The site on this bacterial DUF192 domain-containing protein posed a mixed chemical problem. A binder had to cover a largely nonpolar helix while also meeting loops that offered aromatic rings, charged side chains and exposed backbone.

Target sequence: MTRLRFLVAALGILLGGCTTLHAEPTYQHGTVTLPSGTAISVEIADTPAKRTLGLGKRDGLRSGWGMLFVFKNTGRHPFWMKDMRFTIDILWLRNRRIVHISRNVPPPASGEKPVTLDPPVSANLVLELAAGQAEALGLETGQSLRYQF

Starting minibinder, 79 residues: GATLGDMDAPQFMEYLRSLLRDVSPGDAAEIRRVMIDALEKYINNSDDEALVAFFKEFLDAVKTGSDEEILDARALIMQ

Backbone model:
Amino acid sequence: MTRLRFLVAALGILLGGCTTLHAEPTYQHGTVTLPSGTAISVEIADTPAKRTLGLGKRDGLRSGWGMLFVFKNTGRHPFWMKDMRFTIDILWLRNRRIVHISRNVPPPASGEKPVTLDPPVSANLVLELAAGQAEALGLETGQSLRYQF
Amino acid sequence: GATLGDMDAPQFMEYLRSLLRDVSPGDAAEIRRVMIDALEKYINNSDDEALVAFFKEFLDAVKTGSDEEILDARALIMQ
């Protein structure tokens, strides 16, 4: 058995046998205030389970809403569009500052691999909005947002 | 979207399968590159020290493995 074959087999064993049934998560809510003074309501994804679900399996966002992903550590925090059903804008933030915007990120078509996003920036917050909202709200890199959550 | 660094082992396996599905099953060089990129993304963004240590071993094996070993590993992953 080659080293690589052994490691792949061991990864399969690490899956464990515990099947967990979960109720849909209950999200805390917060507010993001733009430089214009406009407020966006956000659901807060502040646990690993919430961040790996994200907006997956949803049919859309309510008008004026987004999801704010909260990380303990500043880092790249790559994302992918696993189980997404609609197009979104993704904003990486370091503290209050927008450091990168990925616009109009598509959901996977049937059978296609989800898009991966790994911009070369360090962030500790990520804001996801409905597609086109970053432009409509005048959001640009370098701007500072305020948030309460 | 969903974060890559918070994945557990089953979620990482599913991520890896999704990446390899669109790669020719005989293209060892592309398979190797895809596996290295995925492993590095996880290792650099996870705070799960034990799983990171395991994936560093896996990354080293992918980097040093022969093309035949890479094709065999891909086949096992895609089962």

All structures were computed rather than measured, as was every judgment that an edit strengthened, weakened or preserved binding. In the starting model, the binder's N-terminal loop ran along target Pro78 to Trp80, while its third and fourth helices lay against the target's N-terminal helix. Each variant was compared with the parent sequence, meaning the best design up to that point.

## Thr3→Trp

Thr3, in the binder's N-terminal loop, touched target Arg51, Phe71 and Phe79 and shared a backbone hydrogen bond with Arg51. The Thr3→Trp variant was predicted to engage the target far less strongly than the parent sequence did. It could not be placed reliably, perhaps because the indole was too large for this space.

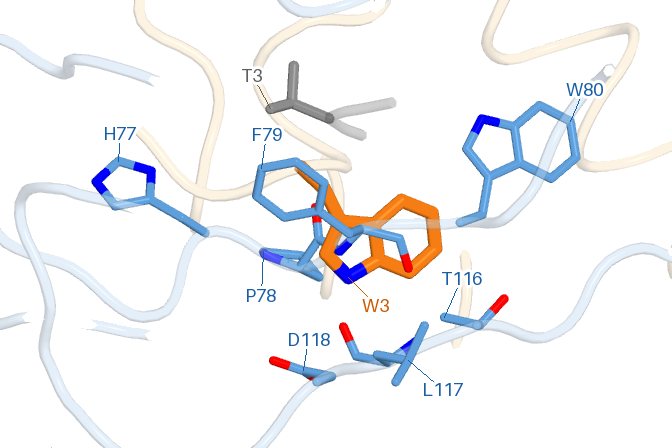
Thr3→Trp overlaid on the parent's pose near target Pro78, Phe79 and Trp80, with the old side chain gray, the new one orange and target residues blue. Dashes in these pictures mark polar contacts in a single prediction; the text goes by what most predictions agree on, which may be fewer bonds.

## Ala2→Met

In the same loop, binder Ala2 rested on target Thr52 and paired with the backbone of Trp80. The computed verdict on Ala2→Met was improved binding, and the edit was carried forward. Methionine kept both contacts and also lay against Trp80, as binder Met7 and Glu14 now did. The added nonpolar contact probably outweighed the loss of hydrogen bonds from binder Gly1 and Thr3 to target Glu128 and Arg51.

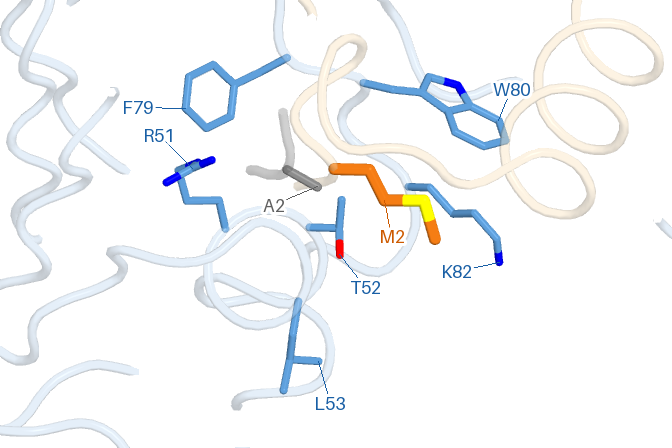
Ala2→Met beside target Thr52 and Trp80.

## Pro10→Gln

Pro10, in the binder's first helix, leaned on target Leu15. With Pro10→Gln, predicted binding showed no clear shift, and the parent sequence was retained. Glutamine also reached Leu15, suggesting that this contact did not require a ring.

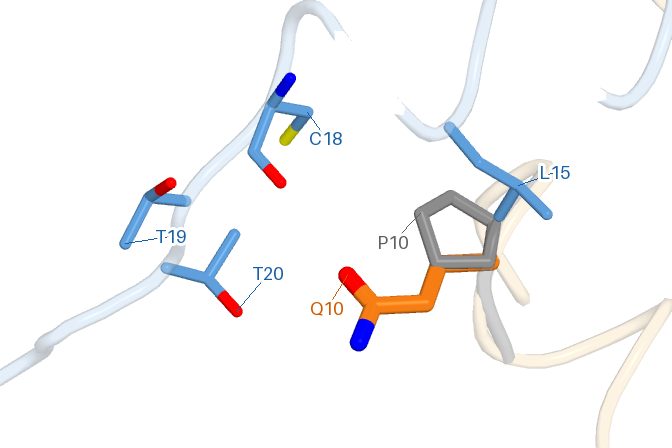
Pro10→Gln near target Leu15 and Cys18.

## Tyr15→Ser

Further along that helix, binder Tyr15 lay against target Trp80 and hydrogen-bonded to Thr116. The Tyr15→Ser variant was predicted to bind much more weakly than the parent sequence. No dependable pose emerged, but serine was presumably too short to replace either interaction.

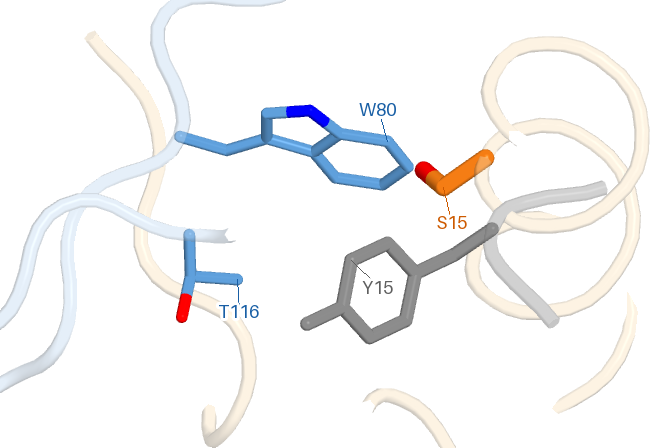
Tyr15→Ser with target Trp80 and Thr116.

## Lys41→His

Lys41, in the binder's second helix, formed a salt bridge with target Asp118. For Lys41→His, the modelled verdict was greatly reduced binding. Histidine only grazed target Arg76 and Asp118, and binder Leu4 lost much of its packing. A shorter, mostly neutral side chain apparently could not stand in for lysine's reach and charge.

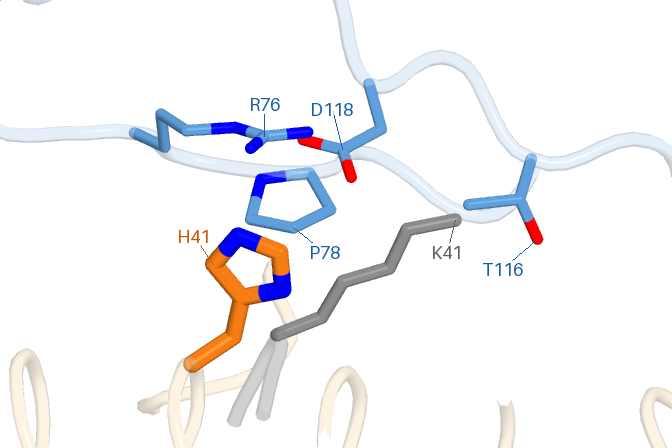
Lys41→His near target Arg76 and Asp118.

## Glu14→Lys

Glu14, in the binder's first helix, touched target Trp80 and formed an ion pair with Lys82. Glu14→Lys sent predicted binding sharply downward. Lysine still met both residues, but the salt bridge disappeared, along with some packing elsewhere. Setting two positive charges side by side was the likely cause.

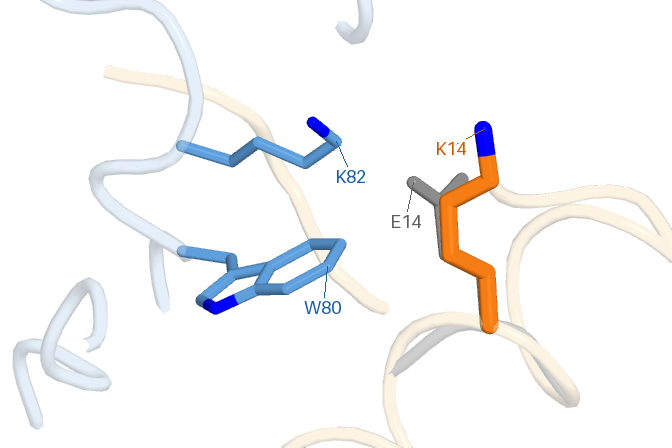
Glu14→Lys beside target Trp80 and Lys82.

## Phe54→Leu

Phe54, in the binder's third helix, covered target Leu7, Ala10 and Leu11. The Phe54→Leu variant was expected to bind about as strongly as the parent sequence and was not kept. Leucine merely brushed Leu7 and Leu11, but binder Phe58 gained contact with Leu11 and may have compensated.

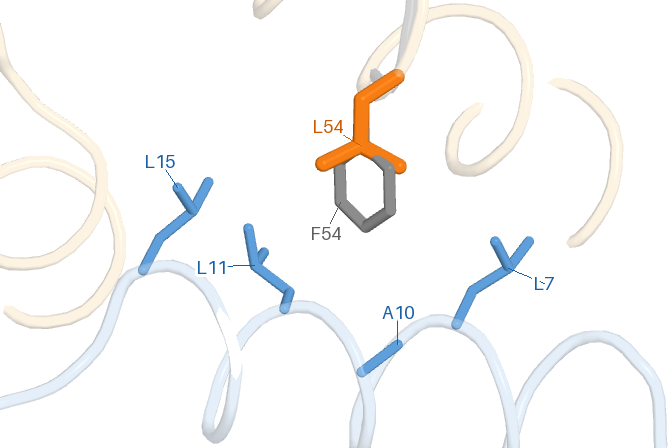
Phe54→Leu facing target Leu7, Ala10 and Leu11.

## Asp47→Ala

Asp47, in a binder loop, made only glancing contact with target Lys72 and Asn73. The computed verdict on Asp47→Ala was essentially unchanged binding, so aspartate stayed. Alanine just skimmed Asn73, and so peripheral a position probably contributed little with either residue.

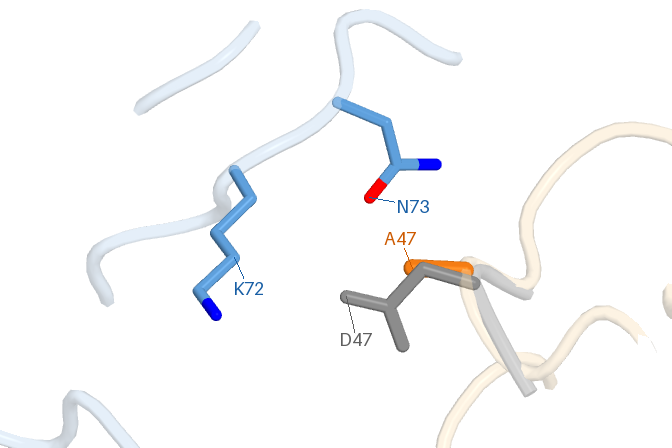
Asp47→Ala near target Lys72 and Asn73.

## Leu4→Ile

Leu4, in the binder's N-terminal loop, shared a backbone hydrogen bond with target Pro78 and nestled against Pro78, Phe79, Trp80 and Thr116. Leu4→Ile moved predicted binding upward, and the edit joined Met2 in the parent sequence. Isoleucine kept the hydrogen bond but packed only against Pro78, while binder Lys41 gained contact with target Thr116. These contacts did not explain the gain, although a β-branched residue may have favored an extended backbone.

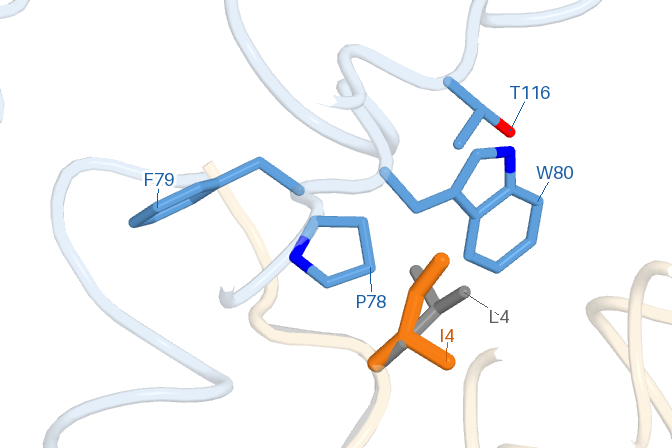
Leu4→Ile among target Pro78, Phe79, Trp80 and Thr116.

## Pro10→Gln alongside Ile4

Binder Pro10 still touched target Leu15 when Pro10→Gln was tried on the new parent sequence. The variant was predicted to engage the target about as strongly as that parent and was set aside. Glutamine again preserved the Leu15 contact.

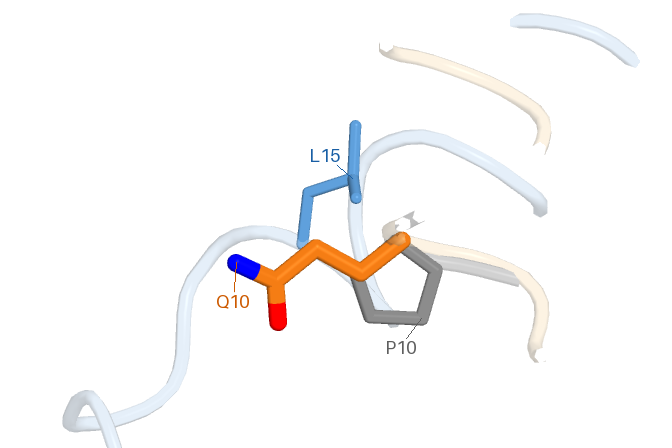
Pro10→Gln beside target Leu15.

## Asn45→Leu

Asn45, in the binder's second helix, hydrogen-bonded to the backbone of target Arg76 and His77 and touched Pro78. The predicted result of Asn45→Leu was greatly reduced binding. Leucine lay against the same residues without those bonds, and binder Thr3 and Lys41 lost some packing. Covering polar backbone with hydrocarbon was probably costly.

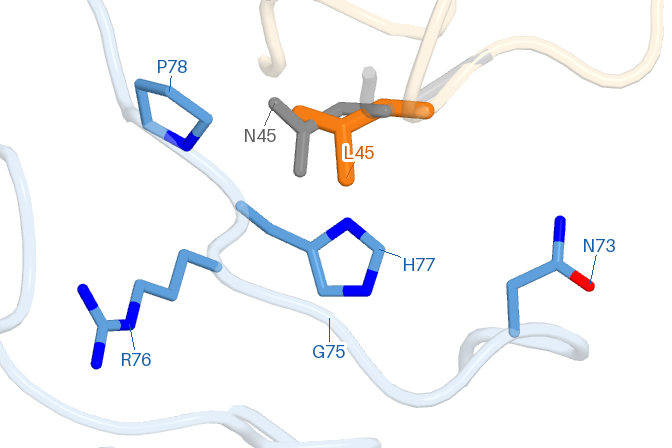
Asn45→Leu against target Arg76, His77 and Pro78.

## Asn45→Met

Asn45→Met exchanged the same binder amide, with its bonds to the target backbone, for a flexible thioether. Computed binding fell steeply. Methionine reached target Gly75, Arg76 and His77 but made no hydrogen bonds, which suggested that polarity mattered more here than an adaptable shape.

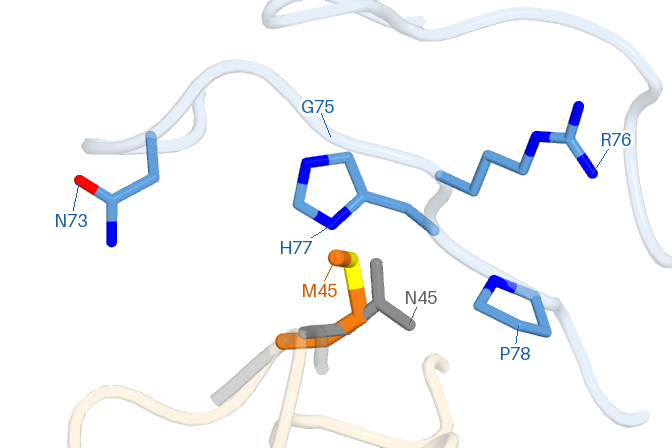
Asn45→Met against target Gly75, Arg76 and His77.

## Tyr15→Ile

Tyr15→Ile placed a branched aliphatic group where the binder's phenol had met target Trp80 and Thr116. The variant was predicted to hold the target far less strongly than the parent sequence did, and its pose was uncertain. Taken with the serine result, this implied that neither a hydroxyl nor nonpolar bulk alone could replace tyrosine.

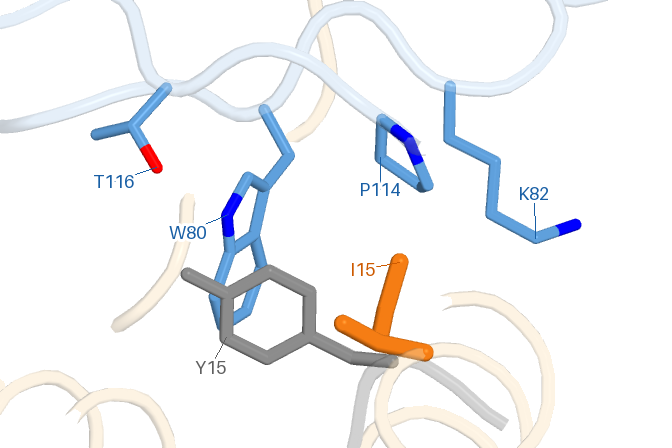
Tyr15→Ile near target Trp80 and Thr116.

## Pro10→Glu

Pro10→Glu introduced a negative charge where the binder's first helix rested on target Leu15. The modelled verdict was little or no change in binding, and proline remained. Glutamate maintained the contact, probably through its methylene groups, as glutamine may have done.

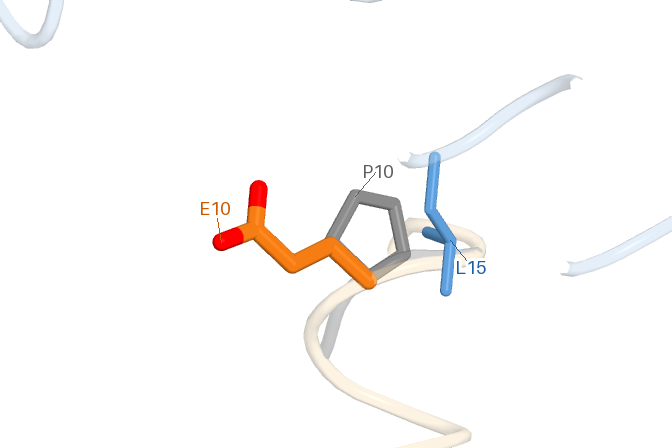
Pro10→Glu beside target Leu15.

## Asp6→Leu

Asp6, in the binder's N-terminal loop, touched target Pro48 and formed a salt bridge with Arg51. After Asp6→Leu, predicted binding dropped a long way. The complex could not be modelled with confidence, but loss of the arginine's charged partner was a plausible reason for the drop.

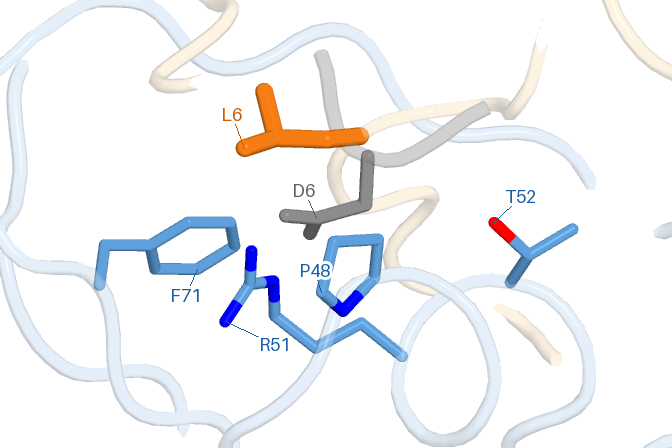
Asp6→Leu near target Pro48 and Arg51.

## Thr3→Pro

Binder Thr3 still lay against target Arg51, Phe71 and Phe79, though without its original backbone hydrogen bond. The Thr3→Pro variant was predicted to engage the target far more strongly than the parent sequence did, and it became the new parent. Proline kept those neighbors and added target Phe69. Binder Gly1 regained its hydrogen bond to target Glu128, and binder Asn45 gained one to target Asn73, while binder Met2 and Lys41 gave up some packing. The compact ring probably fitted an aromatic recess too tight for tryptophan, and it may also have stiffened the loop.

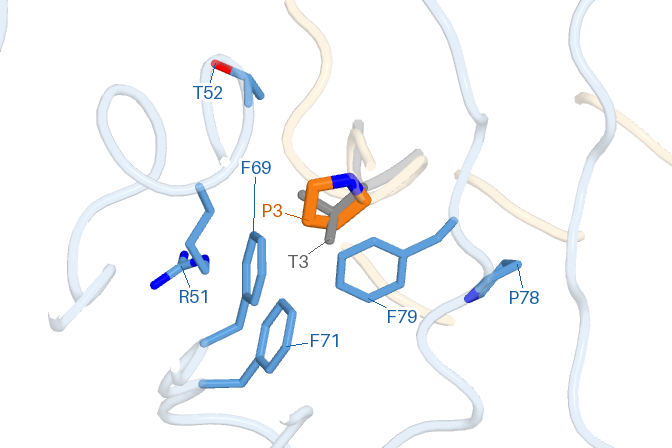
Thr3→Pro among target Arg51, Phe69, Phe71 and Phe79.

## Ser18→Tyr

Ser18, in the binder's first helix, touched target Trp80. The computed verdict on Ser18→Tyr was roughly unchanged binding, and the edit was not adopted. Tyrosine reached further, to target Lys82, Lys113 and Pro114, but binder Tyr15 lost its hydrogen bond to target Thr116, and binder Glu14 and Asp22 lost packing. Gains and losses may have cancelled.

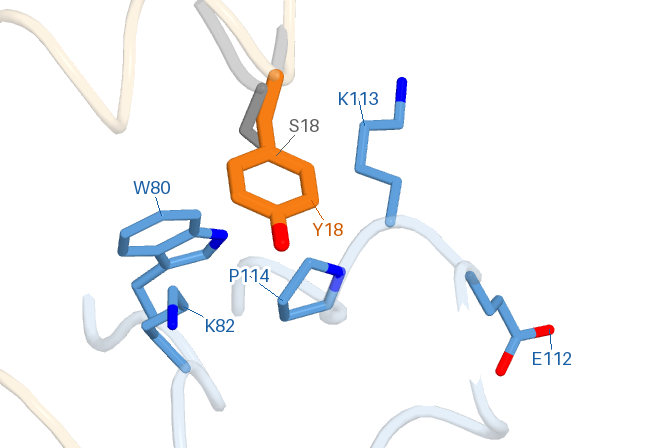
Ser18→Tyr near target Trp80, Lys82, Lys113 and Pro114.

## The resulting design

The best design overall carried Ala2→Met, Thr3→Pro and Leu4→Ile. It was predicted to bind far better than the start, through a confidently modelled interface.

Final sequence: GMPIGDMDAPQFMEYLRSLLRDVSPGDAAEIRRVMIDALEKYINNSDDEALVAFFKEFLDAVKTGSDEEILDARALIMQ

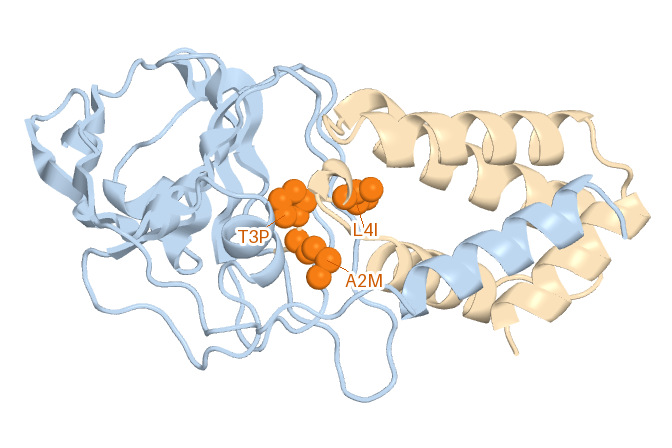
The final complex, with the target pale blue, the binder pale orange and the side chains changed from the start as orange spheres.

The predictions favored a binder loop that paired with the backbone of target Pro78 and Trp80 and carried well-fitted nonpolar side chains: methionine at position 2, compact proline against the phenylalanines at 3, and β-branched isoleucine at 4. Around it they favored complementary charges, with binder Asp6, Glu14 and Lys41 facing target Arg51, Lys82 and Asp118, respectively. They also favored tyrosine at binder position 15, spanning target Trp80 and Thr116, and an amide at 45 to satisfy the target's backbone.

Binder positions 10, 18, 47 and 54 tolerated the edits tried, with no predicted gain. The changes to avoid, by these calculations, were great bulk at position 3, loss of the phenol at 15, removal or reversal of the charges at 6, 14 and 41, and a nonpolar side chain at 45.